Client: The site on this SMI1/KNR4 family protein mixes greasy and aromatic side chains with glutamines and charged groups. How does a binder cover the oily parts while giving the polar ones partners to replace water?

The target sequence is: MSITDWYIAQFRDTLGEPLRASDGIPDSENDDQLGSRRIPTALRDYYRVAGNHWLNTNHNHLRPLSALETVDGYTIFMDENQVIVQWALRNSDREQDDPIVYQGQLTNSTHEWHPERYSFSRFIIAMWRWTLTGEDPE

The starting minibinder, of 79 residues, is: DELRAFLEKKADAYAEALRKRKGVSNVEASIEERDGETFIELRYDLEDADGEVDKRRVQAYADTIKPGDDNFPFPIFNN

Predicted starting complex, target first:
């Protein structure tokens, strides 16, 4: 099962209804926003199928692809609602289809990046469910 | 002052909420000042399903903290 098929099934299950075409961002728009930046398949596929979904900014804030930021070898894709932490993908993992997500903070001091023990695809579904229910992922 | 009292109350609320989470232990909260910035620092141990313990530290900066949200601000991914 592809990552895209997995997203579609998981979002249907989570929302109780299928994603709409308007919930995704067209490939041409995503390519324009990314420029020359290369990102894992799981991240790219997510924006294509759900990049416009309201849950992306209901509480925590998914960054648009044009606003992805690389700091110390980590590319930040999401900010916590109060900007207490950020979630990122490690650049050395970018050739993996669905790499592990890391949690960290950006400050003037050295940051510690901690693995969340979830791949991006699993992370984003867990975040949807947490946003809707308040329950920690399993 | 009012800011200090607000941060102390928020730190206590965050720590209490965090202590209730599965896999979390040894929660400590303090109010720190560094380079002109004031923040709540939360330190805790996070145990995964295999029994491995990660020590975590997060900093909630005073100018970003919202008065109405006392839950711990993000999910715990440990299982």
């Amino acid at each position: 099962m592809s990552i895209t098929d997995w997203y579609i099934a998981q979002f249907r299950d989570t929302l109780g209804e299928p994603l709409r075409a308007s919930d995704g961002i067209p490939d041409s728009e995503n390519d324009d926003q990314l420029g020359s930046r290369r990102i894992p398949t799981a991240l790219r596929d997510y924006y294509r199928v759900a990049g416009n979904h309201w849950l992306n900014t209901n509480h925590n804030h998914l960054r648009p692809l044009s606003a992805l930021e690389t700091v110390d070898g980590y590319t930040i894709f999401m900010d916590e609602n109060q900007v207490i932490v950020q979630w990122a993908l490690r650049n050395s993992d970018r050739e993996q289809d669905d790499p592990i997500v890391y949690q960290g903070q950006l400050t003037n001091s050295t940051h510690e990046w901690h693995p969340e023990r979830y791949s991006f695809s699993r992370f984003i579904i867990a975040m949807w469910r947490w946003t809707l229910t308040g329950e920690d992922p399993e | 002052d009012e800011l200090r009292a607000f941060l102390e109350k928020k730190a206590d609320a965050y720590a209490e909420a965090l202590r209730k989470r599965k896999g979390v232990s040894n929660v400590e909260a303090s109010i720190e000042e560094r380079d002109g910035e004031t923040f709540i620092e939360l330190r805790y141990d996070l145990e995964d399903a295999d029994g491995e313990v990660d020590k975590r530290r997060v900093q909630a900066y005073a100018d970003t903290i919202k008065p109405g949200d006392d839950n711990f601000p993000f999910p715990i991914f440990n299982n």

Consultant: We can follow that through replacements in the binder, comparing each trial with the reference, the best design so far. All structures and outcomes here come from computation, not from experiment.

Client: What does P75L do, in a binder loop?

Consultant: It makes the design far less likely to bind, by the model. Pro75 rests against the target's helical Met127 and Trp130, while the leucine variant cannot be placed reliably. Leucine is also hydrophobic, so proline's compact ring or its restraint on the backbone probably matters.

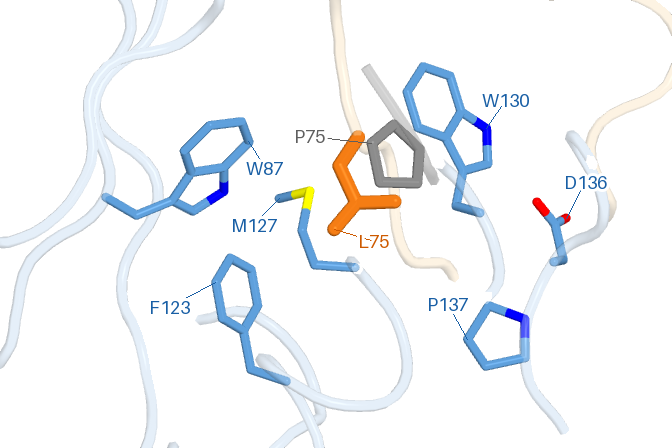
P75L near target Met127 and Trp130, with the old side chain in gray, the new in orange and target residues in blue. Here and below, any dashes link polar atoms that lie close in one sampled model; only those that persist from model to model count as bonds in the text.

Client: And D54N, on the third strand?

Consultant: Binding is predicted to be less likely. Asp54 forms a salt bridge with target Arg117, and with asparagine no dependable complex emerges. The two side chains are similar in size, which points to the lost charge.

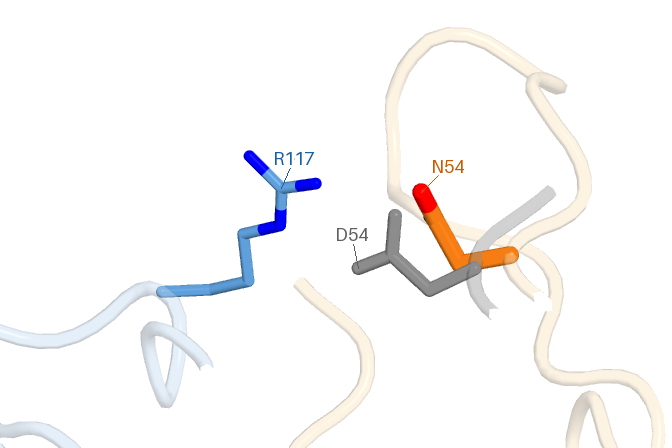
D54N beside target Arg117.

Client: How do the loop replacements K66R and F77I fare together?

Consultant: The model finds the pair far less likely to bind. Lys66 hydrogen bonds to target Asn81 and Gln82, and Phe77 nestles among target residues including Tyr118, Phe123 and Met127. The variant's placement is uncertain. Branched isoleucine may fill that pocket poorly, but either change could be responsible.

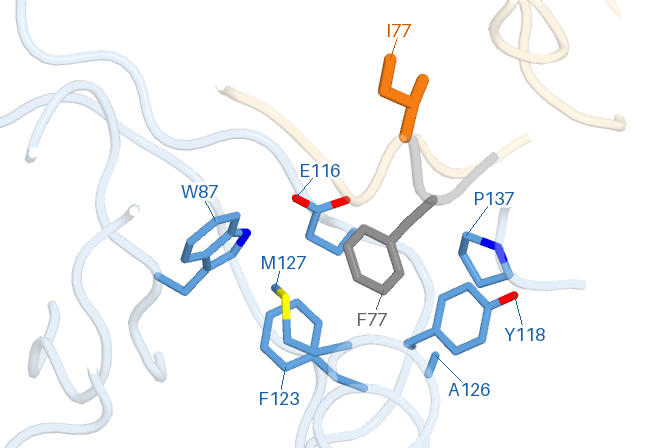
F77I among target Tyr118, Phe123, Ala126 and Met127.

Client: What about D48N, on the second strand?

Consultant: It is about as likely to bind, by the model, and is not kept. Asp48 both lies against target Arg117 and forms a salt bridge with it. Asparagine retains only the packing, so this charge seems dispensable.

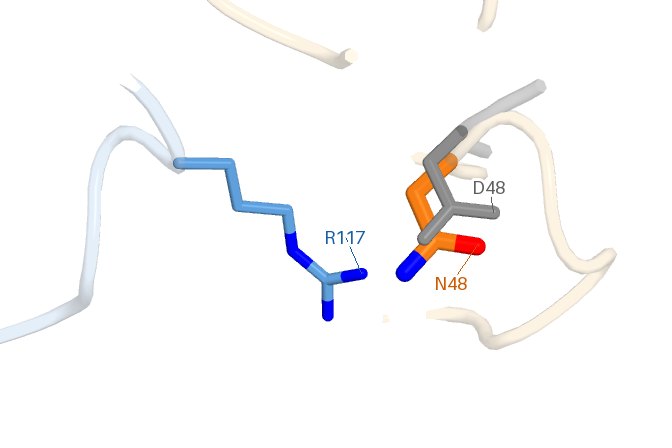
D48N next to target Arg117.

Client: And D54E?

Consultant: That design is less likely to bind in the prediction. Glutamate loses the bridge to target Arg117 and only grazes target His114, while binder Lys66 stops packing against target Gln82. Taken with D54N, this suggests that both charge and reach count here.

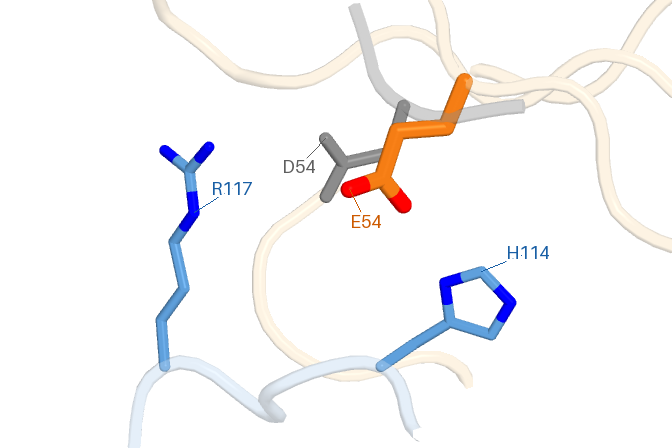
D54E with target His114 and Arg117.

Client: What comes of K66Q with F77Y?

Consultant: By the model, binding becomes far less likely, and the new contacts cannot be trusted. Glutamine removes the charge near target Asn81 and Gln82, and tyrosine brings a hydroxyl to the largely hydrophobic pocket that holds binder Phe77. Either could be costly.

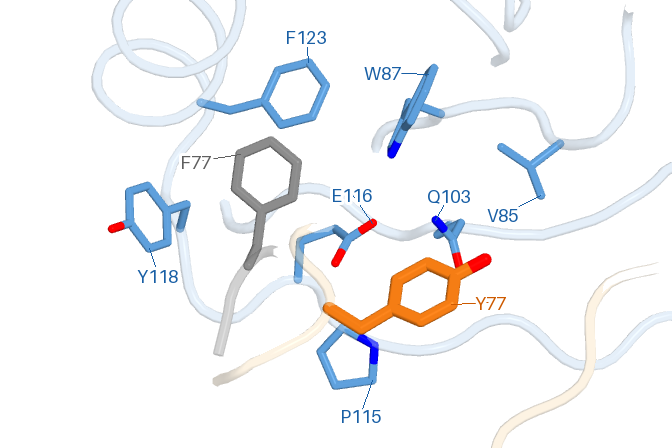
F77Y laid onto the reference pose, near target Trp87, Glu116, Tyr118 and Phe123.

Client: What does R56Q do, on the third strand?

Consultant: It leaves the design far less likely to bind, according to the model. Arg56 lies against target His114 and hydrogen bonds to target Gln103 and the Pro115 backbone. Glutamine yields no settled arrangement. Losing arginine's reach and donor groups probably outweighs any relief from the like charge of target Arg117 nearby.

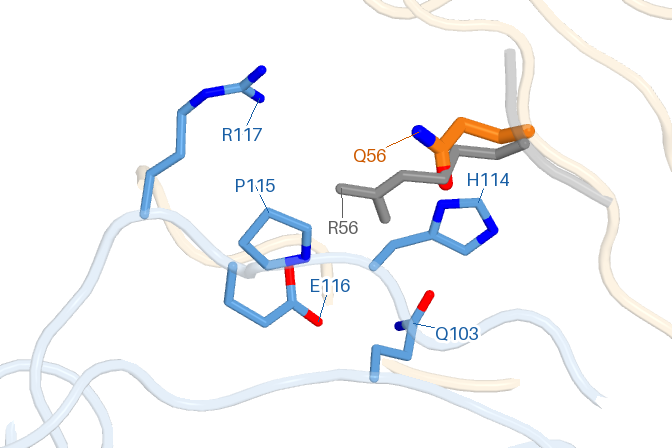
R56Q superimposed on the reference pose, with target Gln103, His114, Pro115 and Arg117.

Client: And R21N with F77I, both in loops?

Consultant: Together they are predicted to make binding less likely. Arg21 pairs with target Asp136 and Phe77 occupies the pocket, but the variant has no clear docking position. Both designs carrying F77I lose ground, though neither isolates it.

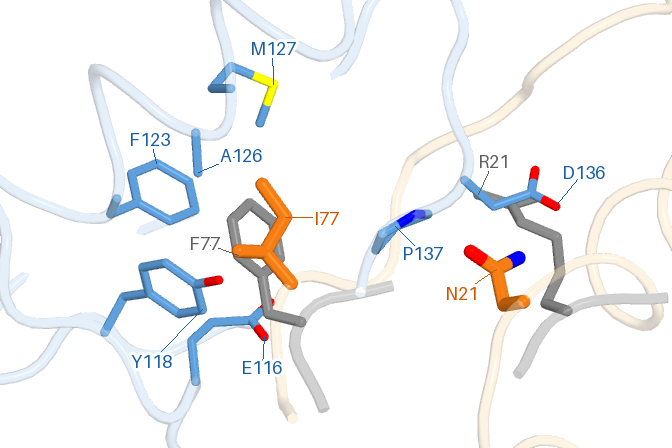
F77I and R21N, with target Tyr118, Phe123, Met127 and Asp136.

Client: What about N79Q, at the binder's tail?

Consultant: The modelled chance of binding is essentially unchanged. Asn79 only brushes target Tyr118 and Glu138, whereas the longer glutamine packs against both and hydrogen bonds to the latter's backbone. Binder Lys66 loses its bond to target Asn81, perhaps offsetting that gain. The starting design remains the reference.

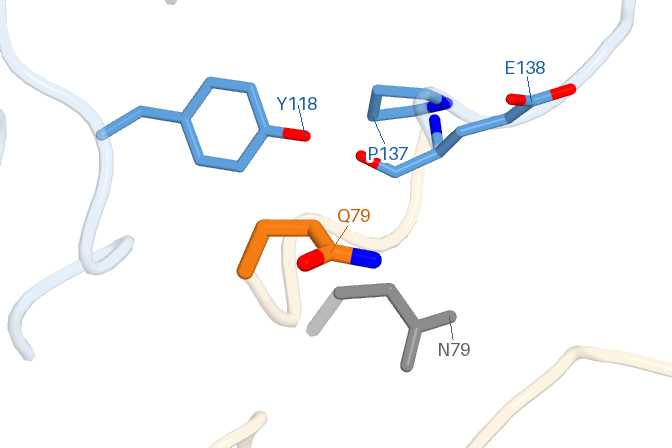
N79Q near target Tyr118, Pro137 and Glu138.

Client: How does T64N fare, in the loop after the third strand?

Consultant: It is more likely to bind, by the model, and becomes the reference. Thr64 hydrogen bonds to the backbone of target Gln82, while asparagine just skims that residue and its neighbor Val83. The local contacts do not explain the gain, although new packing of binder Val58 against target Ile84 may contribute.

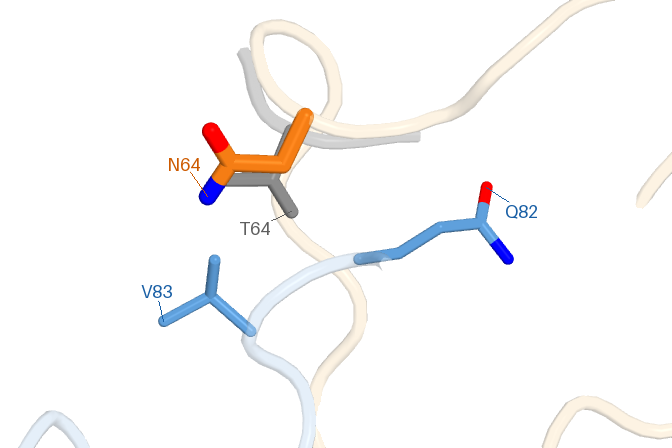
T64N beside target Gln82 and Val83.

Client: What does R21N do by itself?

Consultant: The model rates it less likely to bind. The salt bridge to target Asp136 goes, and the short, neutral asparagine finds no lasting partner. Contacts appear elsewhere with target Gln105 and Asn108, but binder Asp48 leaves target Arg117 and binder Arg56 loses its bond to target Gln103. The bridge may help hold the binder in register.

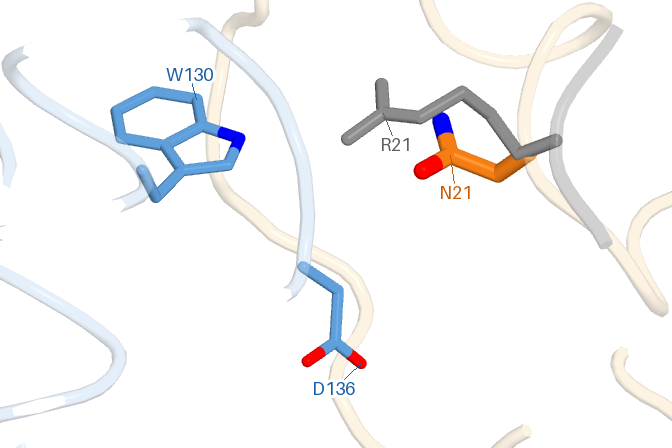
R21N with target Trp130 and Asp136.

Client: And the loop replacement I65V?

Consultant: Binding is far less likely in the prediction. Ile65 makes only glancing contact with target Gln82, yet the valine variant has no trustworthy placement. So faint a contact does not explain so large an effect; the extra carbon may support the loop's shape.

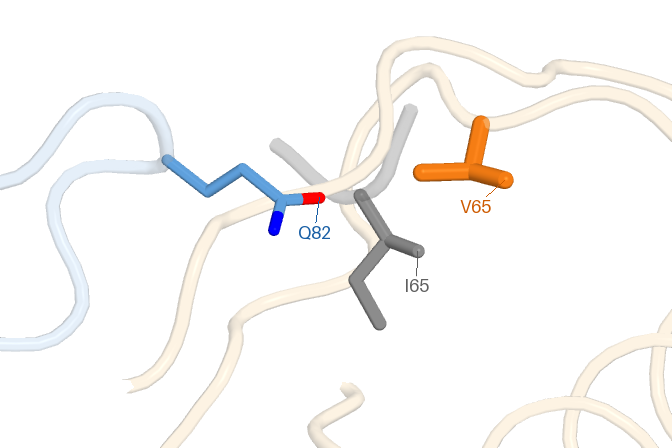
I65V laid onto the reference pose, beside target Gln82.

Client: What happens with D48G and N79H?

Consultant: The design is about equally likely to bind, by the model, so the reference stands. Glycine gives up Asp48's packing and salt bridge with target Arg117. Histidine trades a faint touch on target Glu138 for packing and a backbone hydrogen bond with that same arginine. One change may compensate for the other, or both may matter little.

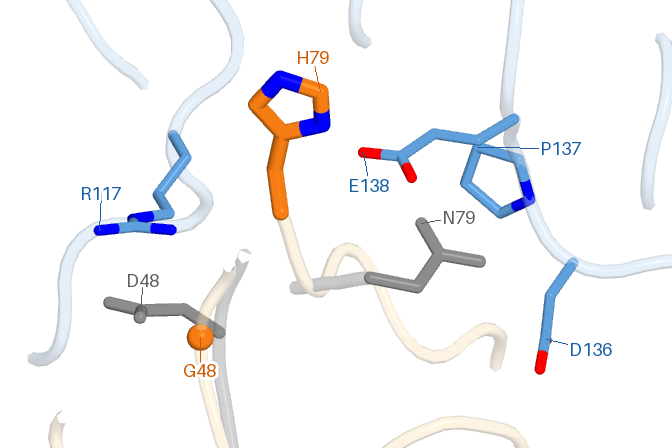
N79H and D48G around target Arg117 and Glu138.

Client: What about Y14N in the first helix, with Q59S on the third strand?

Consultant: This pair is computed to be less likely to bind. Tyr14's hydrogen bond to target Gln82 disappears, as does Gln59's backbone bond to target Gln105, and serine merely grazes target Ile84. Binder Asp69 picks up a bond to target Gln82, but binder Lys66 loses its hold on that loop. The disturbed polar network is a plausible cause, with neither replacement singled out.

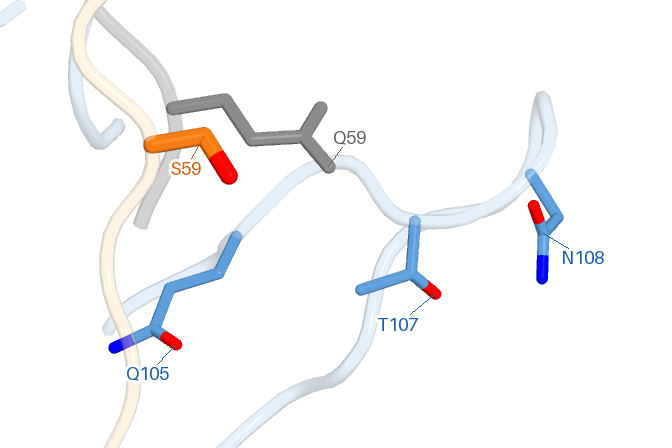
Q59S near target Gln105, Thr107 and Asn108.

Client: And R21K?

Consultant: With lysine the design is more likely to bind, by the model, and it joins T64N in the reference. Lys21 keeps the salt bridge to target Asp136 and also packs against it, as binder Ile76 ceases to. Given R21N, a positive charge seems useful here, and lysine's smaller head may fit more neatly than arginine's.

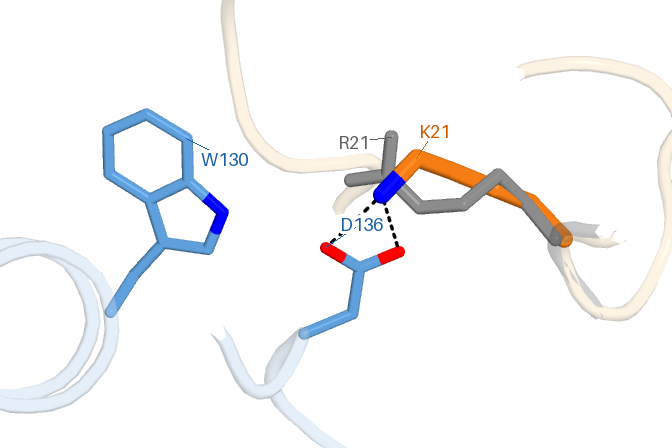
R21K beside target Trp130 and Asp136.

Client: What does I76R do, in the loop near the tail?

Consultant: The prediction makes it far less likely to bind. The backbone hydrogen bond to target Asp136 survives, and binder Pro73 even gains contact with target Glu80, so the contacts offer no explanation. Possibly a long, charged side chain unsettles this hydrophobic stretch.

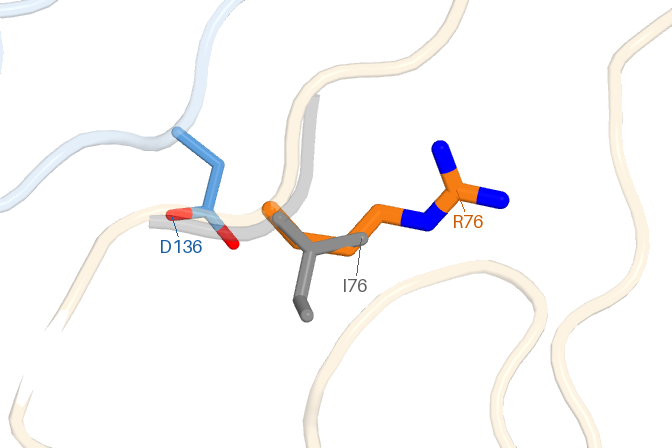
I76R next to target Asp136.

Client: How do A49Y and I65L fare, both in loops?

Consultant: By the model, the result is more likely to bind, and both enter the reference. Ala49 has no stable target contact, while tyrosine lightly touches target Arg117. Leucine packs against target Gln82, which isoleucine only brushes. Binder Pro75 gains contact with target Asp136, although binder Val58 and Phe74 lose target Ile84 and Glu80, respectively. A closer fit for leucine would be consistent with the I65V result, but its share cannot be separated from tyrosine's.

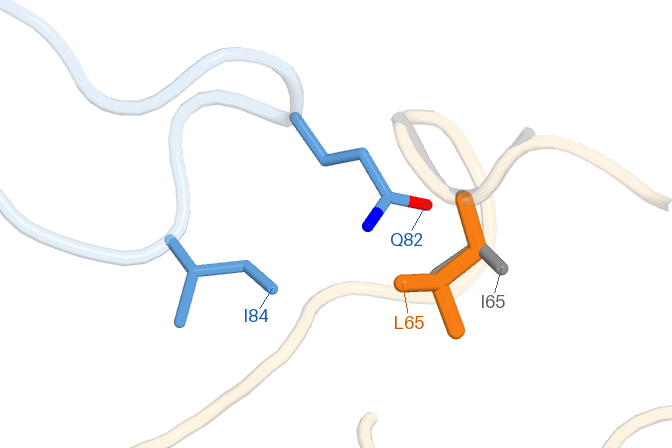
I65L with target Gln82 and Ile84.

Client: What about R56L?

Consultant: Binding becomes far less likely, the model predicts. Leucine still lies against target His114 but cannot make arginine's hydrogen bond to target Gln103, and binder Pro75 loses contact with target Asp136. New salt bridges from binder Asp54 and Arg57 do not make up for it. Packing alone seems insufficient here.

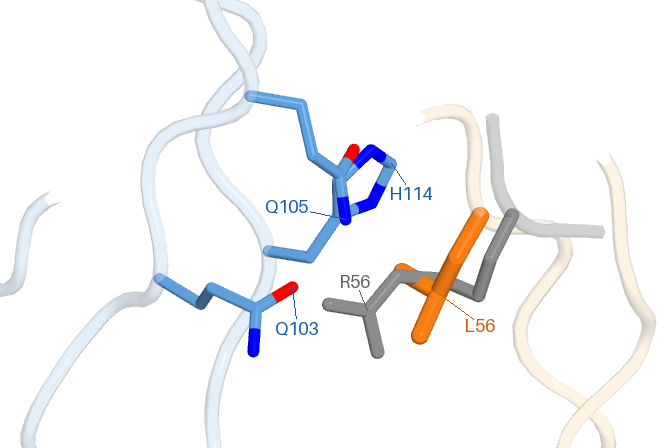
R56L among target Gln103, Gln105 and His114.

Client: And K55S with R56Y, neighbors on the third strand?

Consultant: That variant is less likely to bind, by the model, and is not kept. Neither lysine nor serine at 55 engages the target steadily. Tyrosine keeps the contact with target His114 but loses the bond to target Gln103, and binder Pro75 again leaves target Asp136. The resemblance to R56L suggests a shared cause, though K55S may contribute.

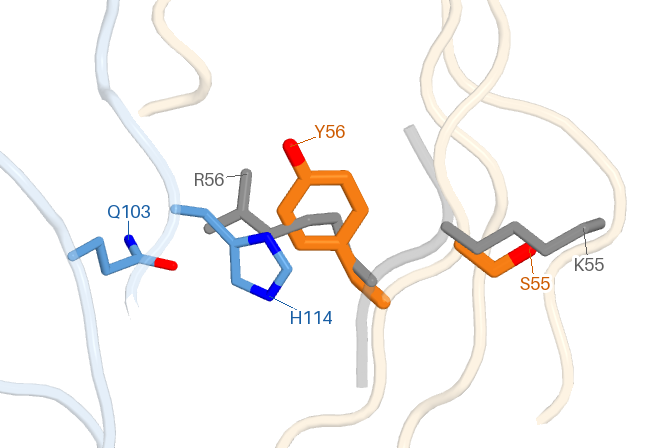
R56Y and K55S near target Gln103 and His114.

Client: Which design comes out best, and what does this target want?

Consultant: The best carries R21K, A49Y, T64N and I65L. It is far more likely to bind than the start, by the model, and its interface is predicted with confidence.

Its sequence is: DELRAFLEKKADAYAEALRKKKGVSNVEASIEERDGETFIELRYDLEDYDGEVDKRRVQAYADNLKPGDDNFPFPIFNN

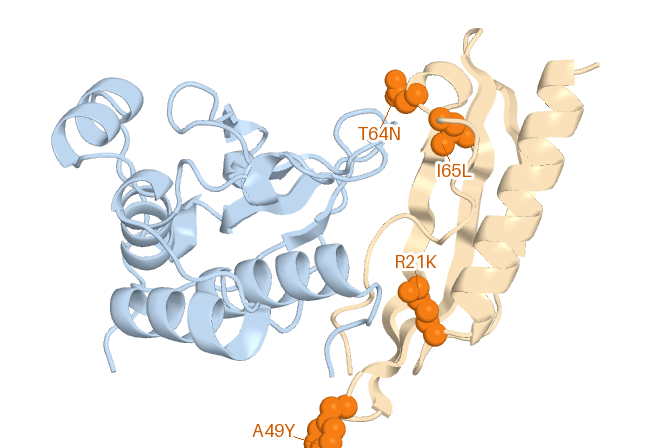
The whole final complex, with the target in pale blue, the binder in pale orange and side chains that differ from the start as orange spheres.

The predictions favor a hydrophobic binder loop for the oily part of the site: Phe74 against target Val85 and Trp87, a compact Pro75 against target Met127 and Trp130, and Phe77 in the pocket by target Tyr118 and Phe123. The evidence for keeping Phe77 comes from its contacts and from paired replacements only.

Around that loop, they favor polar side chains of suitable reach: binder Arg56 for target Gln103 and His114, a positive residue at 21, preferably lysine, for target Asp136, and binder Tyr14 and Lys66 for target Gln82. On the binder they also prefer Asp54, Asn64, and Leu65 together with Tyr49, while positions 48 and 79 tolerate the changes tried.

They argue against leucine at 75, arginine at 76, shrinking 65 to valine, neutralizing 21 or 54, lengthening 54, and exchanging Arg56 for an uncharged side chain, even one that keeps its packing.